# Fitting a minibinder to a pyridoxamine 5'-phosphate oxidase putative domain

A surface that mixes hydrocarbon with charged and polar groups poses a chemical problem: a binder must cover the nonpolar patches while replacing the hydrogen bonds of any water it displaces. Here that surface belongs to a bacterial protein annotated as containing a pyridoxamine 5'-phosphate oxidase putative domain, and the binder has 63 residues.

Target sequence: MNMTKTHFKKVFNSPYLSSSDLEGMINLTIKHVRQEPDKTKRTKELFNTAYFVESALPDGLPLKPMILNVTNSKMVVSFTNSKYIEDWANIPVSIYVLENVRIGRDVTEGLRISPNQPSKVLPLLTRDDPKFQKAIESYRANGNLNKVLERMTVSEEDQYFIAEQAEQAEQADKKDG

Starting binder: QPLTAAERATAQLEQDLREMQIPLRMFLASGRDDAQARRQLRFIREEIAEMERELRERRRAMQ

Backbone model:
């Protein structure tokens, strides 16, 4: 406790990711972006709101969505080559804290998206995805997941599960034939 | 004295311009030079130039 730094804003419960939630740079994946009102304001003005694939920060705290300012939105445009938020899906980002942000006479902190994306992180394939059965079929046809892994991230657990399901299907076909 | 709405918008743009220098420097420091990297660098530079033009226009309108 005495050797831990605690950001004074930690007691203010914001529904959005803020600099107080981070200690340094973090790698996240934007799942999608929605244009929504800011829940902390009474205006109807819409803001680009990024939701992440990850559910928690590395320290176990819940991961909250992030409102993208103009600068951060431009970084996502630079990654996707699209100015349309419908195209902003499964975008790997590195997020850093920019300190000493001055707006007029005010000094604060803010979150910024690095122009340098982390290692390419392909969209996550989960068991409830309609494409999951196609992954099993691809494994059966090729003896590996190479074609799937070119386009999607698959957890090690699910890779083993796909291989197991493909073997079970192969054994079933042998019994029939 | 509190800033007017126009003064706040100008100050915000000035801050956004300063902030864009950071990703430009981070990008250049990465040493990337493939085709995607060149397109990204061009985009960043074009956005900075557009922001500079807008800032000049706002400053003229305030004088």
């Amino acid at each position: 406790m005495n050797m831990t730094k605690t950001h004074f804003k930690k007691v203010f419960n914001s529904p959005y990711l803020s600099s107080s939630d981070l200690e340094g740079m973090i790698n996240l994946t934007i799942k999608h972006v929605r244009q929504e009102p800011d829940k902390t304001k009474r205006t109807k003005e819409l803001f680009n709101t990024a939701y992440f694939v990850e559910s928690a920060l590395p320290d176990g705290l819940p991961l909250k969505p992030m409102i993208l300012n103009v600068t951060n939105s431009k970084m996502v445009v630079s990654f996707t080559n699209s100015k349309y938020i419908e195209d902003w899906a499964n975008i790997p980002v590195s997020i850093y804290v920019l300190e000493n942000v001055r707006i007029g006479r005010d000094v604060t902190e803010g979150l910024r998206i690095s122009p340098n994306q982390p290692s390419k992180v392909l969209p996550l394939l989960t068991r409830d995805d309609p494409k999951f059965q196609k992954a099993i079929e691809s494994y059966r046809a090729n003896g590996n997941l190479n074609k799937v892994l070119e386009r999607m991230t698959v957890s090690e657990e699910d890779q083993y599960f796909i291989a197991e399901q493909a073997e079970q299907a192969e054994q079933a076909d042998k019994k029939d034939g | 004295q509190p800033l007017t709405a126009a003064e706040r918008a100008t100050a915000q743009l000035e801050q956004d311009l300063r902030e864009m220098q950071i990703p430009l420097r981070m990008f250049l420091a990465s040493g990337r030079d493939d085709a995607q990297a060149r397109r990204q660098l061009r985009f960043i530079r074009e956005e900075i130039a557009e922001m500079e033009r807008e800032l000049r226009e706002r400053r003229r309108a305030m004088q």

All structures and binding outcomes here are predictions from modeling, not measurements.

The binder presents two helices. Helix 1 lies across the target's strand residues Tyr96, Leu98, Val101, Arg102 and Arg112 and reaches the loop around Pro115. Helix 2 meets the target's helical surface from Lys74 to Phe79. Each round alters the running best, initially the starting binder. Substitutions always refer to the binder, and residues numbered above 63 belong to the target.

## Round 1: L3R/E19F

The L3R/E19F mutant has greatly diminished predicted binding. In helix 1, Glu19 packs against the target's Leu98 and forms a salt bridge with Arg112, which phenylalanine cannot do. Leu3, in a loop, has no steady target contact. The variant cannot be placed reliably, and although the lost charge is a plausible cause, the two effects are not separated. Both substitutions are discarded.

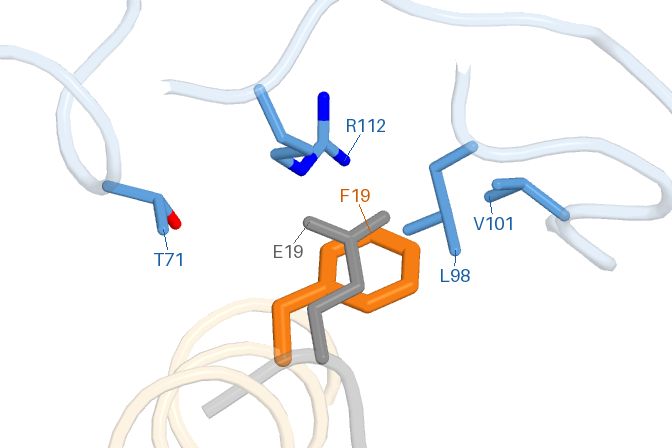
E19F near Thr71, Leu98, Val101 and Arg112, with the old side chain gray, the new one orange and target residues blue. These views use one predicted model apiece and draw its polar contacts as dashes; the discussion ignores those that don't recur across predictions.

## Round 2: E19K

Against the running best, the E19K variant loses heavily on predicted affinity. No convincing bound arrangement emerges. Lysine puts a positive charge where glutamate paired with the target's Arg112, probably turning attraction into repulsion. Glu19 stays.

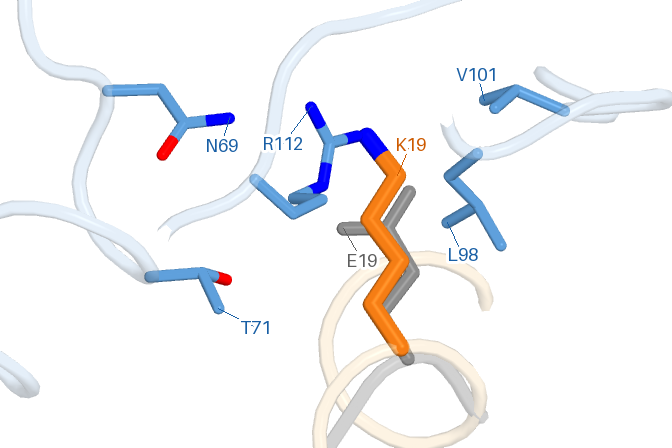
E19K laid onto the earlier design's pose, near the target's Thr71, Leu98 and Arg112.

## Round 3: A11D/E19T

Should the binder carry A11D/E19T, its affinity is expected to fall sharply. Ala11 in helix 1 has no persistent contact, and the variant's position is uncertain. Threonine is polar but neutral, so it too forfeits the salt bridge to Arg112. Asp11 may share the blame, and neither is kept.

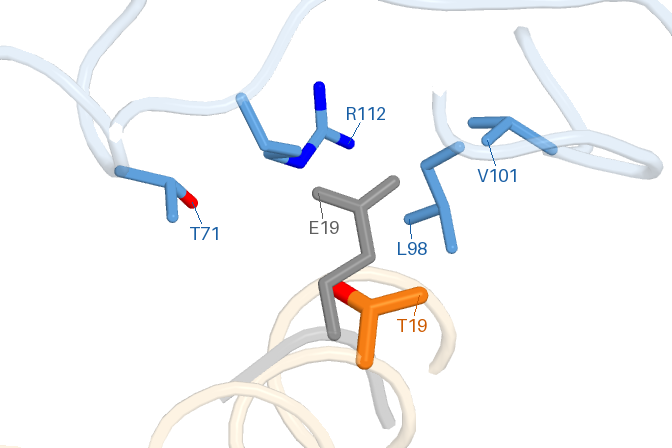
E19T beside the target's Thr71, Leu98, Val101 and Arg112.

## Round 4: D16S/Q40Y

According to the structural model, D16S/Q40Y greatly decreases binding. Asp16 in helix 1 only grazes the target's Thr71. Gln40 in helix 2 does much more, packing on Ser78 and Phe79 and hydrogen bonding to Ser78 and the Pro115 backbone. Tyrosine is unlikely to reproduce that geometry, though Ser16 may also matter. The pair yields no dependable complex and is dropped.

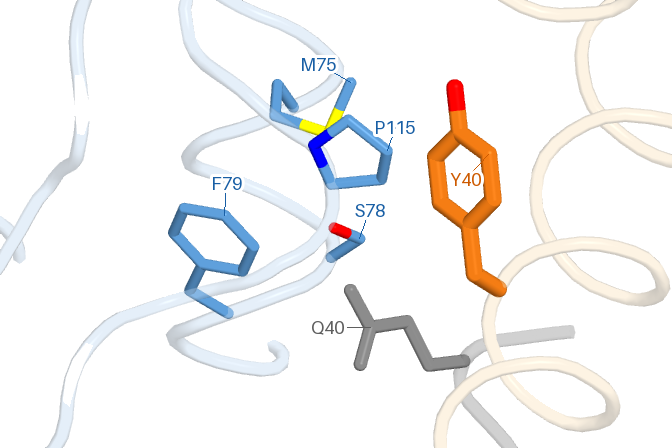
Q40Y among the target's Met75, Ser78, Phe79 and Pro115.

## Round 5: E47D

Once E47D is made, the predicted interaction is severely undermined. Glu47 in helix 2 packs against the target's Lys74 and forms a salt bridge with it. Aspartate keeps the charge on a shorter side chain, yet the model finds no secure placement, so contacts cannot explain the loss. Glu47 remains.

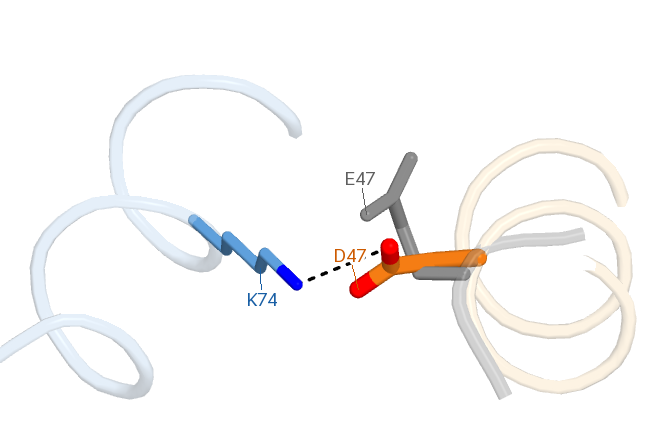
E47D opposite the target's Lys74.

## Round 6: I22T

With I22T, predicted target binding is diminished. Ile22 in helix 1 packs on the target's Tyr96 and Leu98, whereas threonine reaches only Tyr96. A smaller, more polar side chain presumably covers this hydrophobic strand surface less well, so isoleucine is retained.

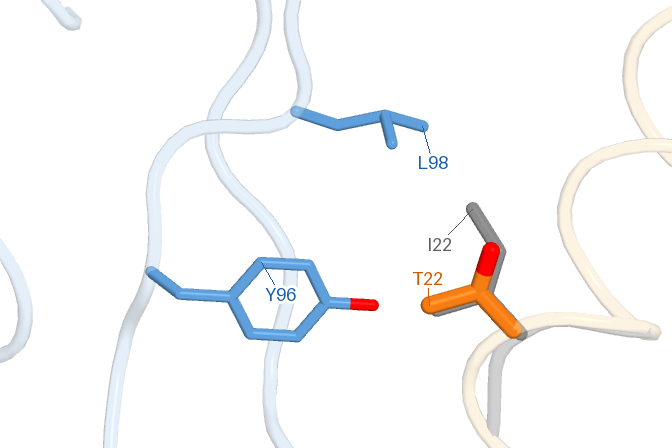
I22T against the target's Tyr96 and Leu98.

## Round 7: Q40L

The Q40L variant loses to the running best by a wide margin in predicted affinity. Its binding mode is unresolved. Leucine is close to glutamine in size but cannot hydrogen bond through its side chain, which suggests that the links to the target's Ser78 and Pro115 matter more than filling the space. Gln40 stays.

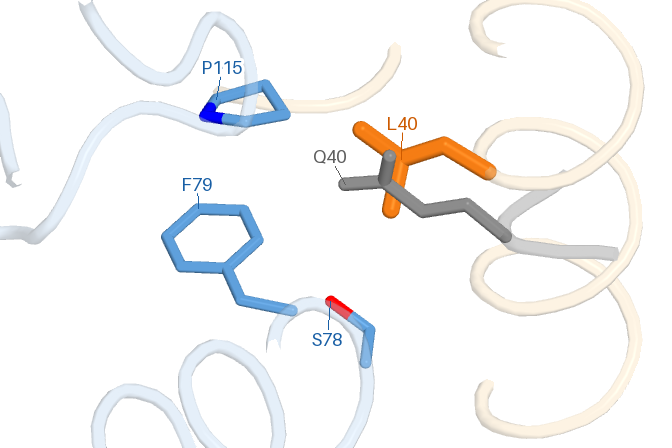
Q40L near the target's Ser78, Phe79 and Pro115.

## Round 8: M51L

If the binder carries M51L, its computed affinity drops steeply. Met51 in helix 2 merely brushes the target's Lys74, and the leucine variant has no trustworthy pose. So light a contact does not explain so large a loss from a conservative substitution, which is set aside.

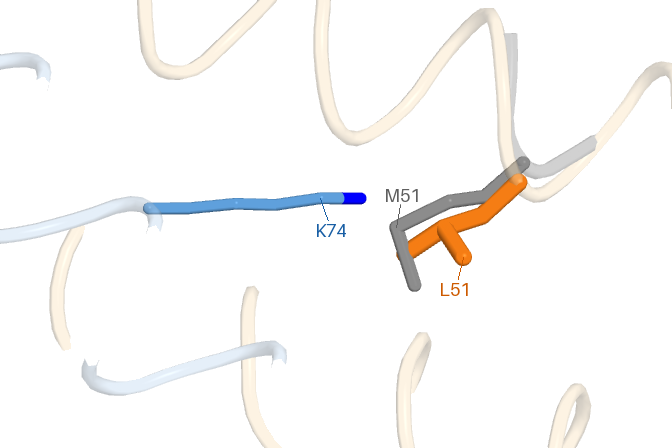
M51L laid onto the earlier design's pose, beside the target's Lys74.

## Round 9: R32M

The model indicates that R32M greatly decreases binding. Arg32, in the loop between the binder's helices, lies at the fringe of the target's Pro115 and Asn116. Methionine removes its charge and hydrogen bond donors, but with no reliable complex to inspect, the cause stays open. Arginine is kept.

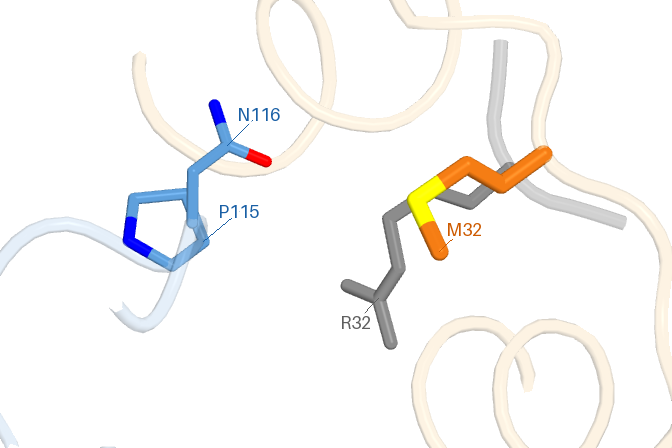
R32M near the target's Pro115 and Asn116.

## Round 10: I44Y

Once I44Y is in place, the modeled interaction is weakened. Ile44 in helix 2 makes only glancing contact with the target's Met75 and Pro115. A large aromatic ring may crowd this space, although the variant's placement is too uncertain to show it. Ile44 remains.

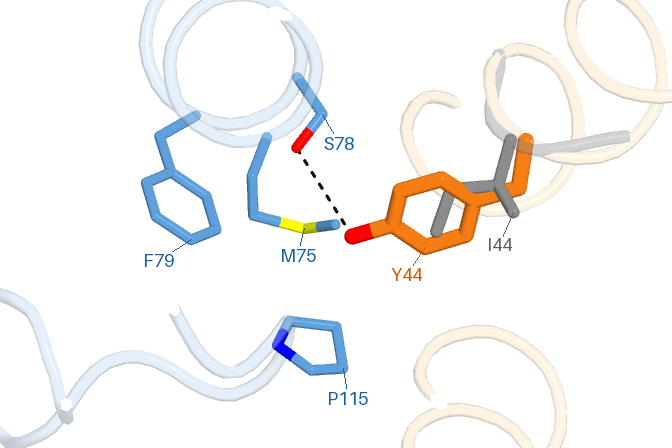
I44Y near the target's Met75, Ser78, Phe79 and Pro115.

## Round 11: D16N/P23F

The D16N/P23F mutant has greatly enhanced predicted binding. Pro23 in helix 1 packs on the target's Met75 and Pro115; phenylalanine keeps both and extends to Thr71 and Arg112. Asn16, like the aspartate before it, just grazes Thr71. Elsewhere, the binder's Gln12 gains packing on Ile103 and Glu19 a hydrogen bond to Thr71, while Met26 loses touch with Ser114.

The ring plausibly fills more of the surface, and replacing proline restores a backbone NH that may steady the helix. Removing the charge at position 16 could also help, so the credit belongs to the pair. This becomes the running best.

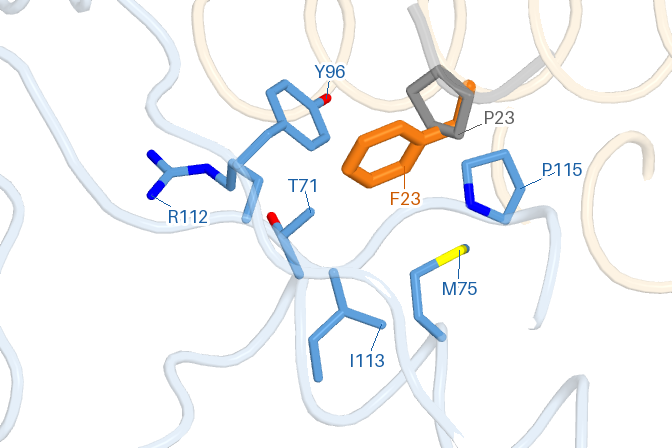
P23F among the target's Thr71, Met75, Tyr96, Arg112 and Pro115.

## Round 12: Q40I

Against the new running best, the Q40I variant loses badly on predicted affinity. Isoleucine still packs on the target's Ser78 and Phe79 but gives up the hydrogen bonds to Ser78 and the Pro115 backbone. The binder's Gln36 also loses its bond to the Ser78 backbone, and Glu19 and Met20 lose packing on Arg112 and Met75, respectively. Arg39 newly meets Asn81, evidently too little compensation. Packing alone appears insufficient at position 40, and glutamine stays.

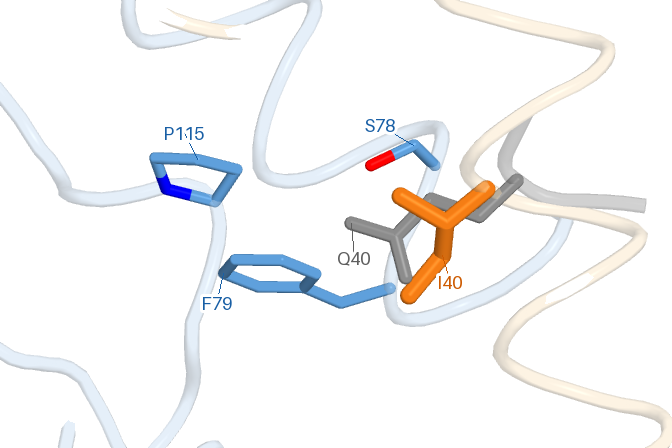
Q40I against the target's Ser78, Phe79 and Pro115.

## Round 13: M51A

Should the binder carry M51A, its affinity is predicted to fall a long way. Alanine gives up the faint contact with the target's Lys74. Farther off, the binder's Met20 loses Met75, while Ser30 gains a hydrogen bond to Asn116. Since leucine also fared poorly, methionine may help position the helices, but its own contact does not account for the result. It is retained.

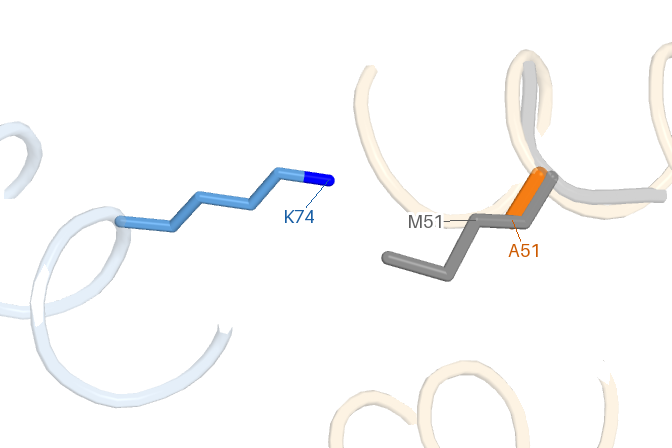
M51A beside the target's Lys74.

## Round 14: F27L

According to the structural model, F27L increases binding. Both side chains pack on the target's Pro115 from helix 1, so the differences lie nearby. The binder's Met26 regains Ser114, and Arg32 hydrogen bonds to Asn116. Gln36 trades its bonds to Asn81 and the Ser78 and Phe79 backbones for one to Gln117. The smaller leucine may let the binder settle more comfortably against this target loop. F27L joins the running best.

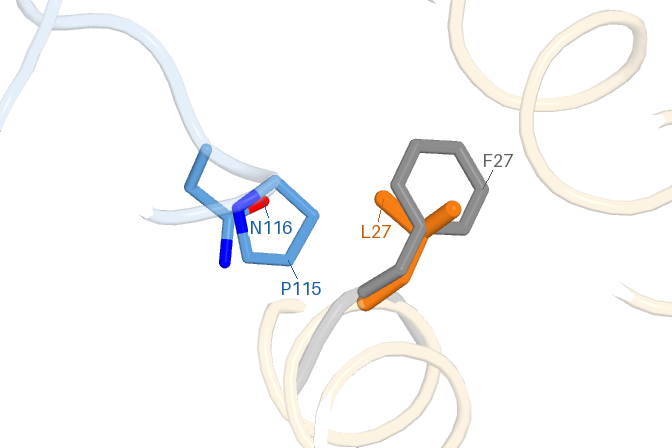
F27L next to the target's Pro115 and Asn116.

## Round 15: E47D

Once E47D is made in this background, the predicted interaction is preserved at about the level of the running best. Aspartate keeps both the packing and the salt bridge with the target's Lys74, although the binder's Met51 loses contact with that lysine. The same substitution was very costly in round 5, so the improved interface may be more forgiving. With no clear gain, Glu47 stays.

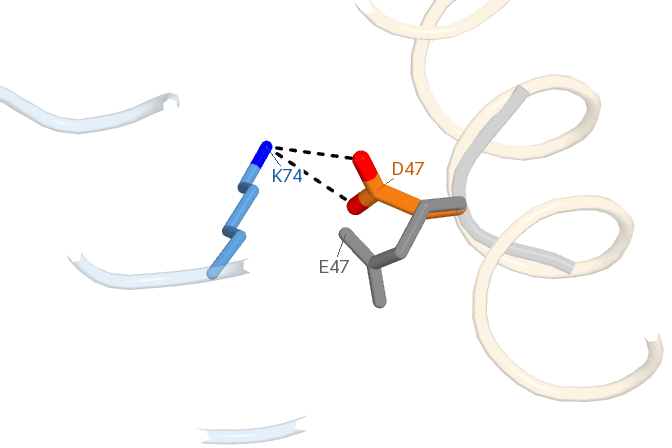
E47D facing the target's Lys74.

## Round 16: F23Y/E47K

For mutant F23Y/E47K, computed binding is severely diminished. Tyrosine adds a hydroxyl to the ring nestled among the target's Thr71, Met75, Arg112 and Pro115, while lysine places a like charge opposite Lys74. Either an unsatisfied hydroxyl or repulsion could be responsible, and no credible complex is available to distinguish them. Both are discarded.

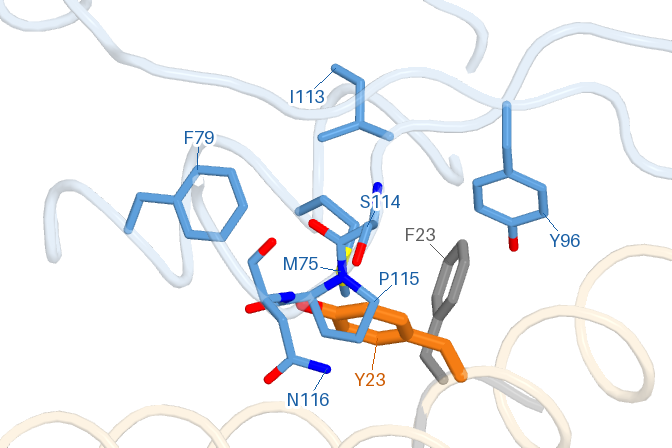
F23Y laid onto the earlier design's pose, near the target's Met75, Phe79, Tyr96 and Pro115.

## Round 17: R18Y

Compared with the running best, the R18Y variant loses on predicted affinity. Arg18 in helix 1 hydrogen bonds to the backbone of the target's Arg102, whereas tyrosine makes no lasting contact. The binder's Arg8 also loses packing on Ile103, and Glu19 on Thr71 and Arg112. The long, flexible donor may help hold this stretch of helix in place, and it is kept.

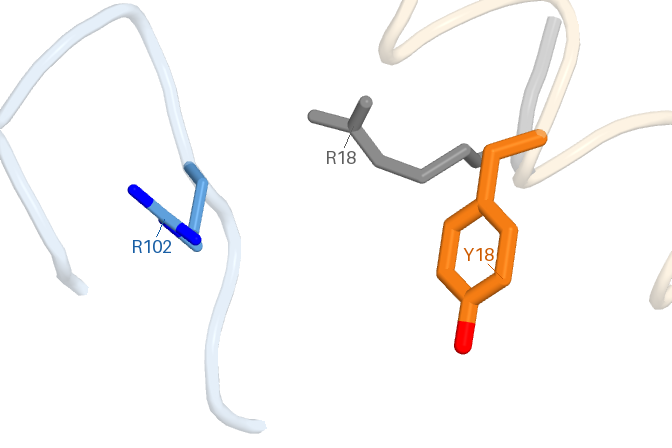
R18Y near the target's Arg102.

## Round 18: Q40F

If the binder carries Q40F, its affinity is expected to drop sharply. The model cannot settle on a bound orientation. Like leucine and isoleucine, phenylalanine lacks the amide that links the target's Ser78 and Pro115, reinforcing the inference that this position needs well-placed hydrogen bonds. Gln40 remains.

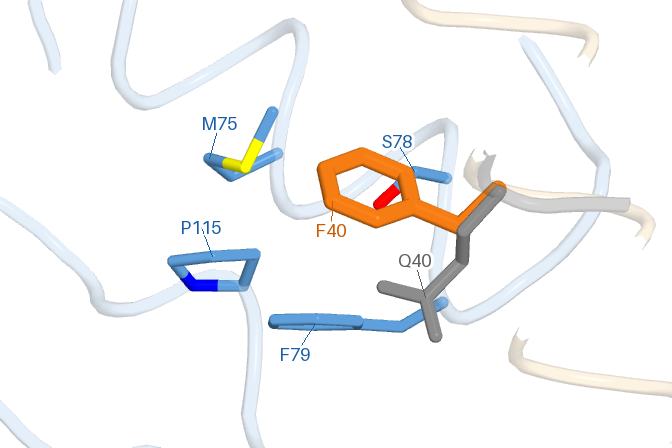
Q40F laid onto the earlier design's pose, among the target's Met75, Ser78, Phe79 and Pro115.

## Round 19: E19D

The structural model predicts that E19D increases binding. Aspartate preserves the salt bridge to the target's Arg112, the hydrogen bond to Thr71 and packing on both, but no longer reaches Leu98. The binder's Ile22 now packs on Leu98 and Met20 on Thr71, while Arg8 loses Ile103. Unlike phenylalanine, lysine or threonine, aspartate keeps the negative charge, and its shorter reach may let neighboring side chains fit more closely. E19D is carried forward.

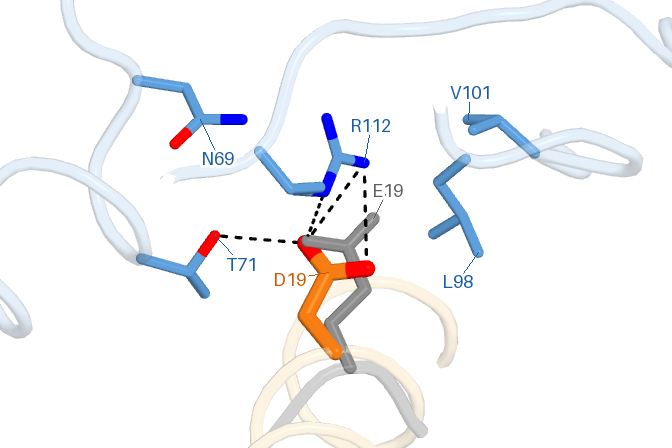
E19D near the target's Asn69, Thr71, Leu98, Val101 and Arg112.

## The best design: D16N/E19D/P23F/F27L

The design from round 19 is the best overall. It is predicted to bind far better than the starting binder, and its interface is modeled with confidence.

Final binder: QPLTAAERATAQLEQNLRDMQIFLRMLLASGRDDAQARRQLRFIREEIAEMERELRERRRAMQ

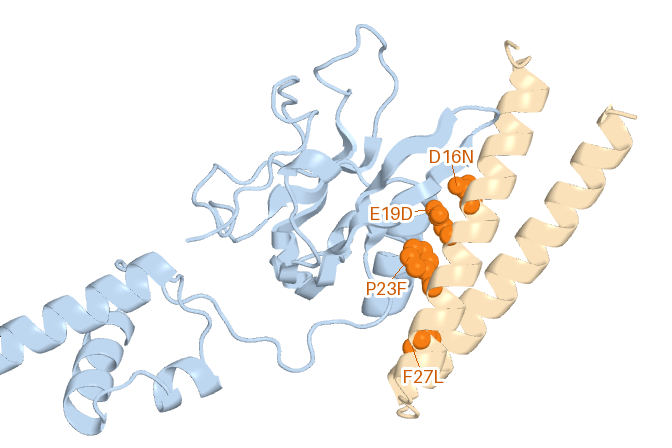
The whole final complex, with the target pale blue, the binder pale orange and side chains that differ from the start as orange spheres.

## What this target wants from a binder

The predictions favor a hydrophobic core framed by precisely placed polar groups. In binder helix 1, Phe23, introduced together with Asn16, spans the target's Thr71, Met75, Arg112 and Pro115. Around it, Met20 covers Met75, Ile22 covers Leu98, and Met26 lies on Tyr96 and the Pro115 loop, where leucine is preferred to phenylalanine at position 27. From helix 2, Phe43 packs on the target's Lys74, Val77 and Ser78, and Ile44 on Met75.

The favored polar anchors are an acid at position 19, preferably aspartate, facing Arg112; glutamine at 40, bridging Ser78 and the Pro115 backbone; and an acid at 47 facing Lys74, with glutamate the safer choice across backgrounds.

The predictions argue against removing or reversing the charge at 19, placing hydrophobic or aromatic side chains at 40, threonine at 22 or tyrosine at 44, and combining Tyr23 with Lys47. They also favor keeping Arg18, Arg32 and Met51: although their contacts are light or vary between models, every replacement tried lowers predicted binding.